Researcher: The target is a DUF5655 domain-containing protein from unclassified Bacteroidales, possibly just one domain of it.

Target sequence: MEKAEVVEEESQNNGIVTTEEELEGFYIVKSILRPHIDPKRITYRDAVSYFTILVDDNNRKLVCRLYFNTPSKKISFFDNDKKENKCKLNHLDDIYSYSQELIGGIAKYAEGNNQ

Starting minibinder: MSERERREREEFVERFAELARRLDDEAIDELLDALDELADSDEGGRSERARLFREAAKAVIREARRRSQ

In silico complex, binder last:
């Protein structure tokens, strides 16, 4: 009952490793959105150069992307035409300054789930 | 994997590394976005081609970091 579990990371998760920084950014986004959507609906899918935050694990319900592995760290948002608008981040806490973009981005997915 | 296939993969990846050395940060960001989209969409990211795009993206990131620091 002690030992490290033998965990087989079988998933060839596309050879992508989620970083602690990406998870920290994810948690900040969830904290901002918690009053507006059930936080359990906020999920993510990692890629090599970006970390996509989604509603309901659905690639068509995009919240934002975090670009923490690229030359300039960025967060991006999507309009109704799914056009991406990238914004520079100098620090993880800068995500809080984009709270309105995040909230606006999930409005169309947050039907009936406000608390 | 055959010797020819290994060489072809290495040449593919190296071309992206070479390209990254000549691109500015904005172009690198766009290149990485395209590579990740290609890798993610191809059979849910499980294909051999998707793996190749991911290797190219990693090479581009490595070169961009080397240049920045």
């Amino acid at each position: 009952m002690e030992k490290a579990e033998v965990v087989e990371e079988e998933s060839q998760n596309n050879g992508i490793v989620t970083t602690e920084e990406e998870l920290e950014g994810f948690y900040i986004v969830k904290s901002i959105l918690r009053p507006h959507i059930d936080p359990k609906r906020i999920t993510y899918r990692d890629a090599v150069s970006y970390f996509t935050i989604l509603v309901d694990d659905n690639n068509r319900k995009l919240v934002c992307r975090l670009y923490f592995n690229t030359p300039s760290k960025k967060i991006s948002f999507f309009d109704n035409d799914k056009k991406e608008n990238k914004c520079k981040l100098n620090h993880l806490d800068d995500i809080y300054s984009y709270s309105q973009e995040l909230i606006g981005g999930i409005a169309k997915y947050a039907e009936g789930n406000n608390q | 994997m055959s010797e020819r296939e290994r060489r072809e993969r290495e040449e593919f990846v190296e071309r992206f590394a070479e390209l990254a050395r000549r691109l500015d940060d904005e172009a690198i960001d766009e290149l990485l976005d395209a590579l990740d989209e290609l890798a993610d969409s191809d059979e849910g990211g499980r294909s051999e081609r998707a793996r190749l795009f991911r290797e190219a993206a990693k090479a581009v990131i490595r070169e961009a970091r080397r240049r920045s620091q």

Modeller: Every structure and outcome here is a computed prediction, with no binding measurements behind it.

Researcher: What does D25->E/R65->W do to the binder?

Modeller: It is expected to enhance affinity greatly, and becomes the running best. The starting design has no reliable placement on the target. Now E25, on binder helix 2, hydrogen-bonds to target S72 and forms a salt bridge with target K74. W65, on helix 3, lies against the target's T70 and P71 and hydrogen-bonds to its N69 backbone. A longer acid and a broad ring plausibly suit these spots, but this candidate cannot separate their contributions.

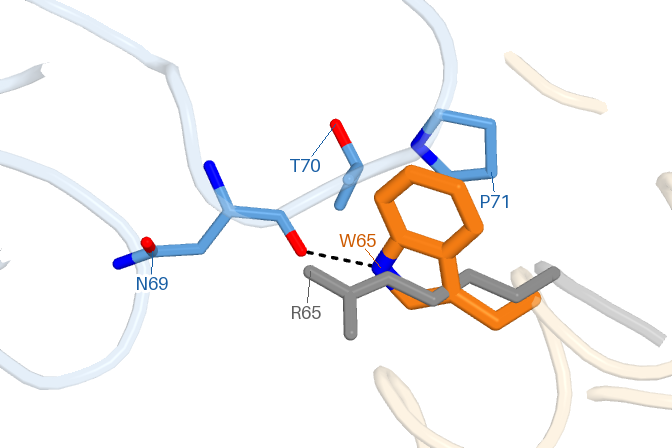
Binder R65->W beside target N69, T70 and P71, with the old side chain gray, the new one orange and target residues blue. Dashes in these pictures mark polar contacts in a single prediction; a bond that most other predictions lack is treated as absent in the text.

Researcher: How does E25->R fare?

Modeller: It is predicted to diminish binding sharply, leaving no dependable pose. Arginine puts a positive charge where glutamate paired with target K74, so repulsion is a likely cause. E25 stays.

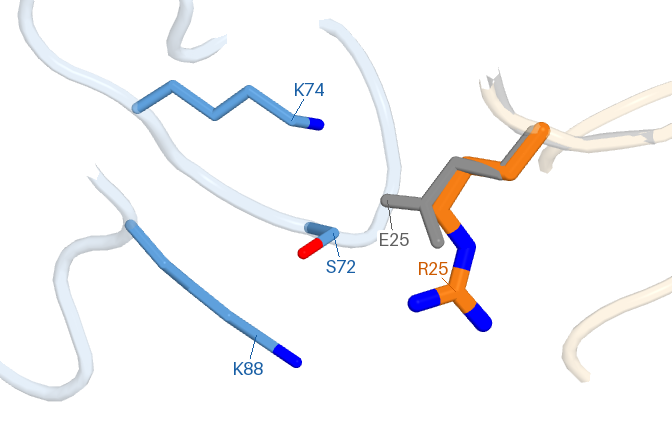
Binder E25->R, overlaid on the earlier pose, with target S72, K74 and K88.

Researcher: And D29->L/D33->N?

Modeller: Predicted binding is reduced, so neither is kept. The binder's D29 and D33 formed salt bridges with target K74 and K86 respectively, though D33 also sat near the like-charged target E84. L29 now rests against both lysines, while N33 touches target Y50 and hydrogen-bonds to Y67. The binder shifts, and its R54 loses a hydrogen bond to the target's N14 backbone. Giving up the charge pairing may outweigh the new contacts.

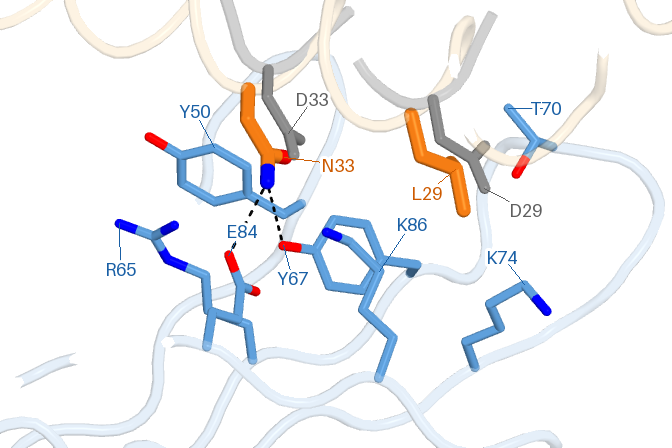
Binder D29->L/D33->N with target residues including Y50, Y67, K74 and K86.

Researcher: What about K58->R, on helix 3?

Modeller: This candidate is expected to be a much weaker binder and is set aside. Binder K58 lies against target G15 and hydrogen-bonds to its backbone; with arginine, the complex becomes uncertain. The charge is the same, so perhaps the wider guanidinium group fits this loop poorly.

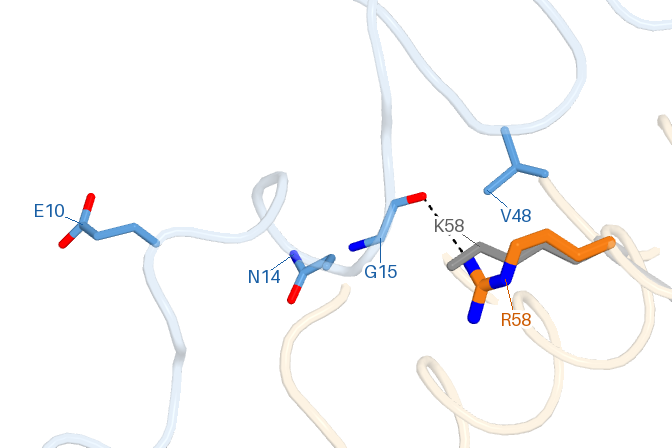
Binder K58->R near target E10, N14, G15 and V48.

Researcher: What happens with I61->V?

Modeller: It is strongly disfavored by the calculation, and I61 stays. This helix 3 isoleucine nestles against the target's V48, S49 and N69, bridging two loops. Valine is only one carbon smaller, yet gives no trustworthy placement, which suggests the extra reach matters.

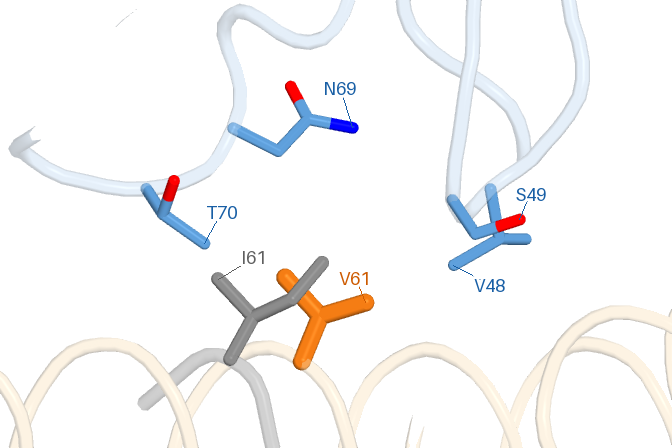
Binder I61->V with target V48, S49, N69 and T70.

Researcher: How about L32->F, on helix 2?

Modeller: Predicted binding is greatly reduced, so the running best stands. Binder L32 sits against target S49, and with phenylalanine the binder finds no clear position. There may be too little room beside that loop for a rigid ring.

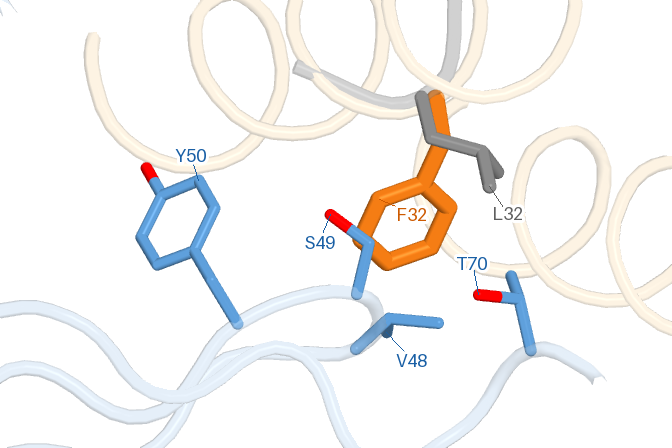
Binder L32->F, overlaid on the earlier pose, with target V48, S49, Y50 and T70.

Researcher: What does A64->I do?

Modeller: It is expected to reduce affinity severely and is not kept. A64, on binder helix 3, meets target P71 with just a methyl group. Isoleucine yields no reliable complex, possibly because its branched side chain holds the helix away from the proline.

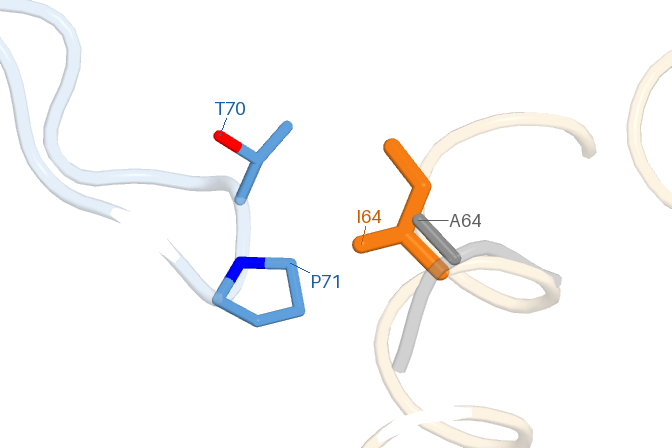
Binder A64->I, overlaid on the earlier pose, with target T70 and P71.

Researcher: And L32->A?

Modeller: That is predicted to boost binding, and it becomes the running best. Alanine only grazes target S49, where leucine leaned on it, but the contacts around it change. Binder D33 gains a hydrogen bond to S49, touches target Y67 and is no longer close to target E84, while binder E37 meets target Y50. Binder E25 loses its bonds to target S72 and K74. Together with the phenylalanine result, this suggests that a small residue lets helix 2 settle against the S49 loop.

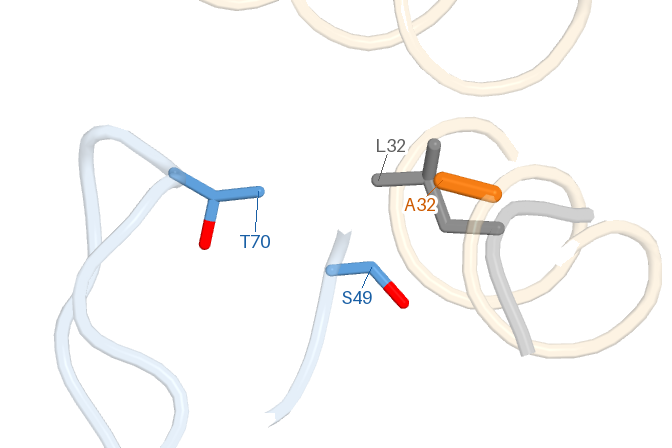
Binder L32->A beside target S49 and T70.

Researcher: What comes of E25->P/D36->N?

Modeller: The pair is heavily disfavored by the calculation, gives no credible pose and is dropped. Binder E25 was only brushing target S72. Binder D36, however, was tucked against target A47, V48 and Y50, hydrogen-bonding to the V48 and S49 backbone and the S49 side chain. Asparagine replaces an accepting oxygen with a donor group, which could upset that network. Proline could also distort helix 2, so either may be responsible.

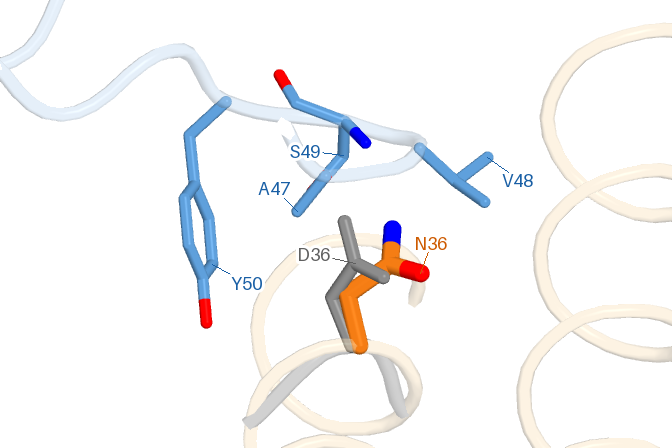
Binder D36->N, overlaid on the earlier pose, with target A47, V48, S49 and Y50.

Researcher: How does W65->V compare?

Modeller: It is expected to be a far weaker binder, so W65 remains. The tryptophan covers target N69, T70 and P71 and donates a hydrogen bond to the N69 backbone. Valine hardly reaches N69, and binder A64 loses its contact with P71 too. Being hydrophobic seems insufficient here without the ring's size or its donor.

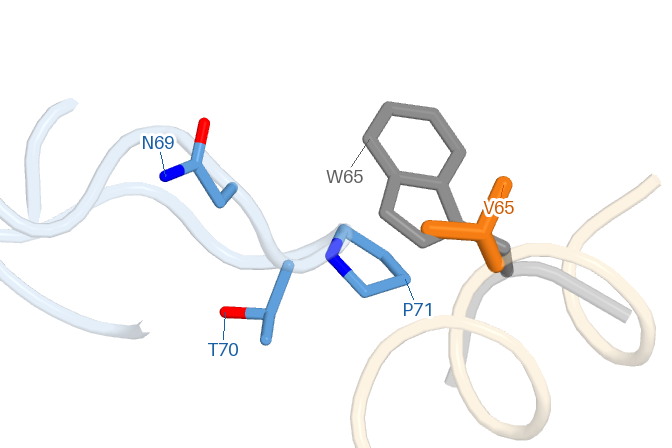
Binder W65->V with target N69, T70 and P71.

Researcher: What about D29->N/R54->K?

Modeller: This is predicted to diminish binding, and neither is retained. Binder N29 still touches target T70 but lacks the aspartate's salt bridge to K74. Binder K54 rests on target I16 and V48, as arginine did. A new salt bridge from binder E30 to target K86 does not appear to compensate. The lost charge at 29 is the more visible explanation, though the lysine may contribute.

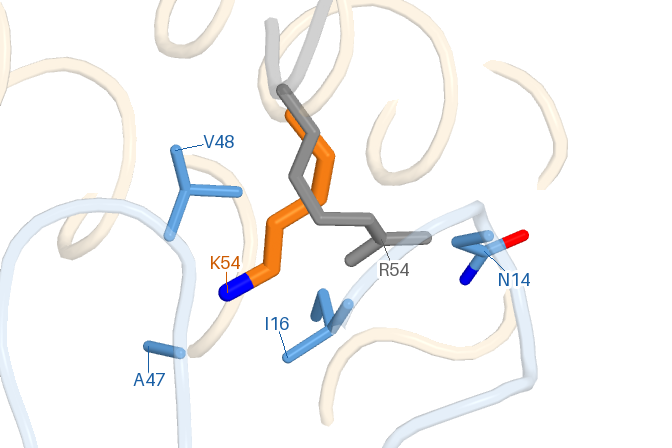
Binder R54->K near target N14, I16, A47 and V48.

Researcher: And D33->S/E37->W?

Modeller: Predicted binding is reduced, and the running best is unchanged. Binder D33 hydrogen-bonded to target S49, touched Y67 and paired with K86; serine instead touches Y50 and hydrogen-bonds to K86. Binder E37 lay against target Y50 and formed a salt bridge with the target's R65, whereas tryptophan offers only a backbone hydrogen bond to Y50. Binder E30 gains a salt bridge to target K86, and binder A32 a backbone hydrogen bond to target S49. Losing the acids' own pairings may cost more, but the two effects are entangled.

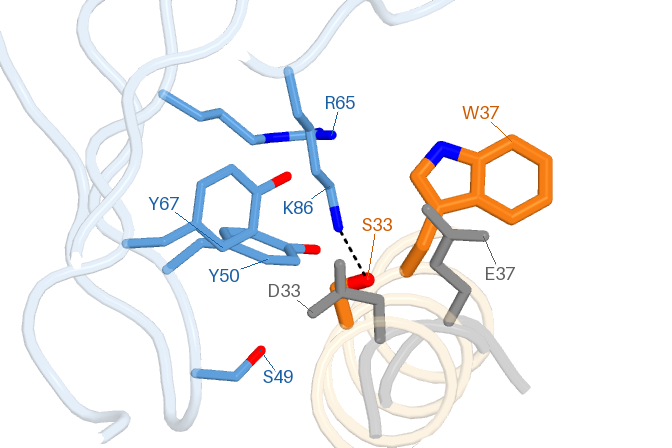
Binder D33->S/E37->W with target S49, Y50, R65, Y67 and K86.

Researcher: What does D33->A do?

Modeller: It is expected to enhance affinity and is carried forward. Binder A33 gives up the aspartate's contacts, including the salt bridge to target K86. It rests on target Y50, and the backbones of binder A32 and A33 both hydrogen-bond to target S49. A small, helix-favoring residue may let the main chain approach closely. The charge at 33 is therefore dispensable here, which casts more suspicion on E37->W in the previous candidate.

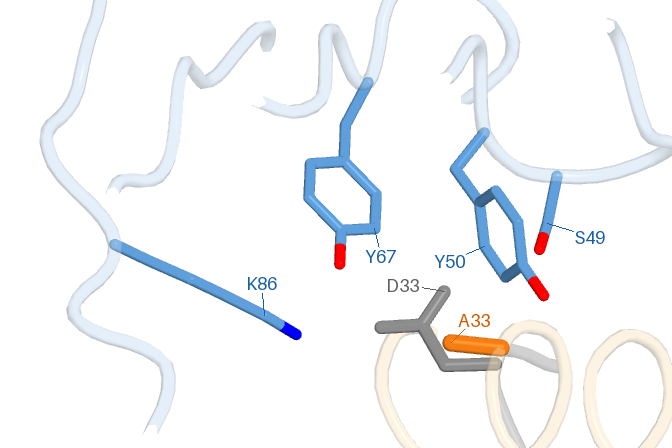
Binder D33->A with target S49, Y50, Y67 and K86.

Researcher: How does the binder fare with W65->R?

Modeller: It is expected to be a weaker binder, so tryptophan stays. Arginine keeps the hydrogen bond to the target's N69 backbone and adds one to that side chain, but leaves T70 and P71. Elsewhere, binder D29 gains a hydrogen bond to target T70 and binder I61 touches target N69, while binder E37 loses its backbone bond to target Y50. Arginine fares less badly than valine did earlier, suggesting that reaching N69 helps and covering T70 and P71 adds more.

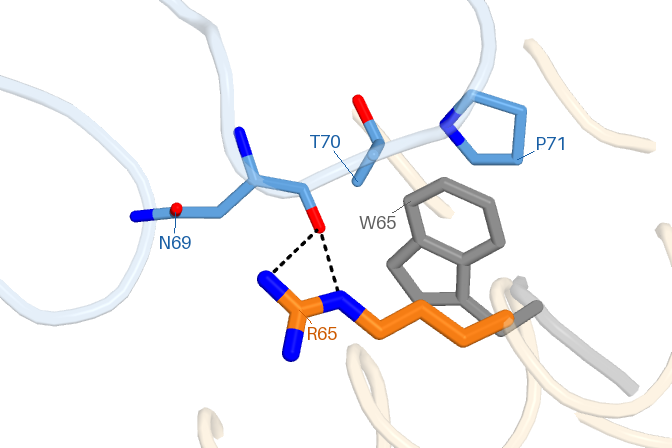
Binder W65->R beside target N69, T70 and P71.

Researcher: What about E26->D/D29->E?

Modeller: Predicted binding is improved, making this the running best. Binder E26 had no consistent target contact, whereas D26 forms a salt bridge with K74. Binder D29 touched target T70 and paired with K74; the longer E29 pairs with both K74 and K86, hydrogen-bonds to T70 and lies against Y67. Binder E25 also settles onto target T70 and P71, bonding to the S72 backbone. Binder D36 loses some contact with target S49, and binder E37 loses its backbone bond to target Y50 but moves clear of E84. The acids seem better placed for these lysines, though neither substitution can be credited alone.

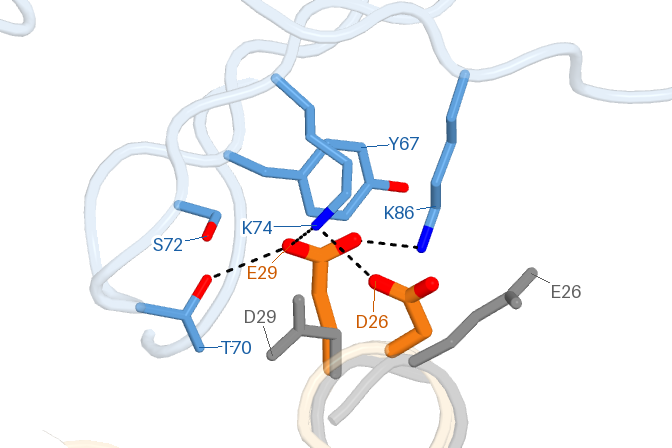
Binder E26->D/D29->E with target Y67, T70, S72, K74 and K86.

Researcher: What happens with E25->K/R54->F?

Modeller: It is expected to reduce affinity drastically, with no dependable pose, and is not adopted. Binder E25 lay along target T70, P71 and S72, hydrogen-bonding to the serine's backbone and side chain. Binder R54 rested on target N14, I16 and V48. Lysine brings positive charge near target lysines, echoing E25->R, although a stiff ring at 54 might also fit badly.

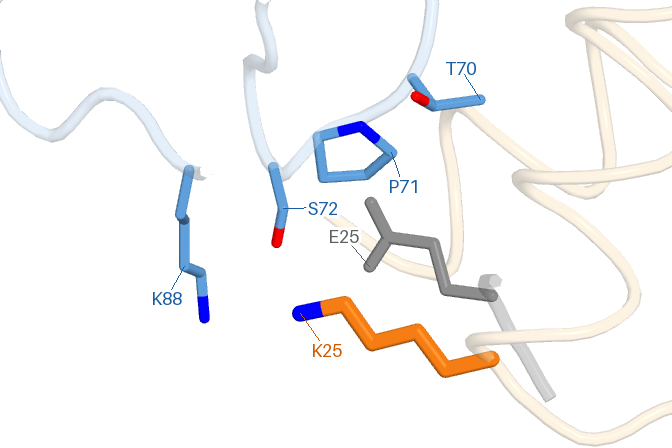
Binder E25->K, overlaid on the earlier pose, with target T70, P71, S72 and K88.

Researcher: And E29->D/D36->E?

Modeller: This is strongly disfavored by the calculation, and the placement becomes uncertain. Shortening binder E29 may break its span between target K74 and K86, while lengthening D36 may push its carboxylate out of register with the target's V48 and S49 hydrogen bonds. Earlier candidates held a pose with D29, so D36->E is the likelier cause, though it is not isolated.

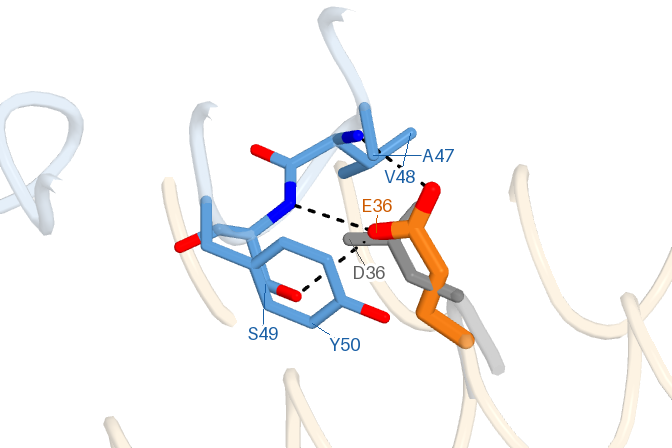
Binder D36->E with target A47, V48, S49 and Y50.

Researcher: Which design comes out best overall?

Modeller: The one carrying D25->E/E26->D/D29->E/L32->A/D33->A/R65->W. It is expected to be a far stronger binder than the start, and its interface is predicted with confidence.

Final sequence: MSERERREREEFVERFAELARRLDEDAIEELAAALDELADSDEGGRSERARLFREAAKAVIREAWRRSQ

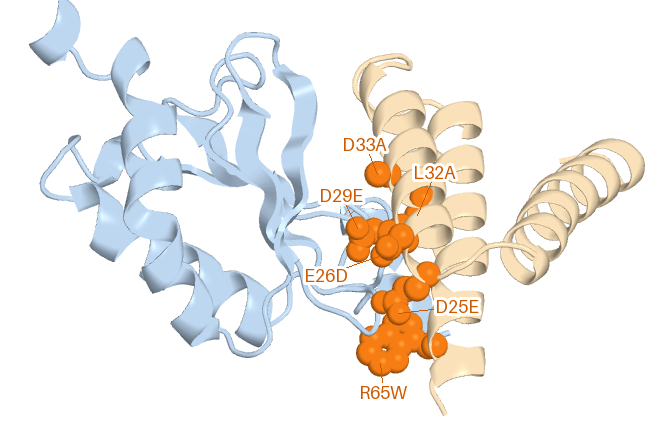
The whole final complex, with the target pale blue, the binder pale orange and side chains that differ from the start as orange spheres.

Researcher: What does this target want from a binder?

Modeller: On binder helix 2, the predictions favor acids facing the target's polar and basic residues: E25 at S72, D26 at K74, E29 between K74 and K86, and E37 at the target's R65. They favor alanine at 32 and 33, where the binder's backbone meets target S49. Binder D36 appears to anchor the target's A47 to Y50 loop, although it was only changed in pairs.

On helix 3, they favor binder K58 against the target's G15 backbone, I61 on target V48 and S49, a small A64 against target P71, and W65 across target N69 to P71. Binder R54, beside target I16 and V48, is also worth keeping, on less direct evidence.

They argue against positive charge at binder position 25, bulk at 32 or 64, and smaller side chains at 61 or 65, and probably against removing the acid at 29. Even conservative substitutions such as K58->R and I61->V are predicted to be costly, so shape seems to matter as much as chemical class.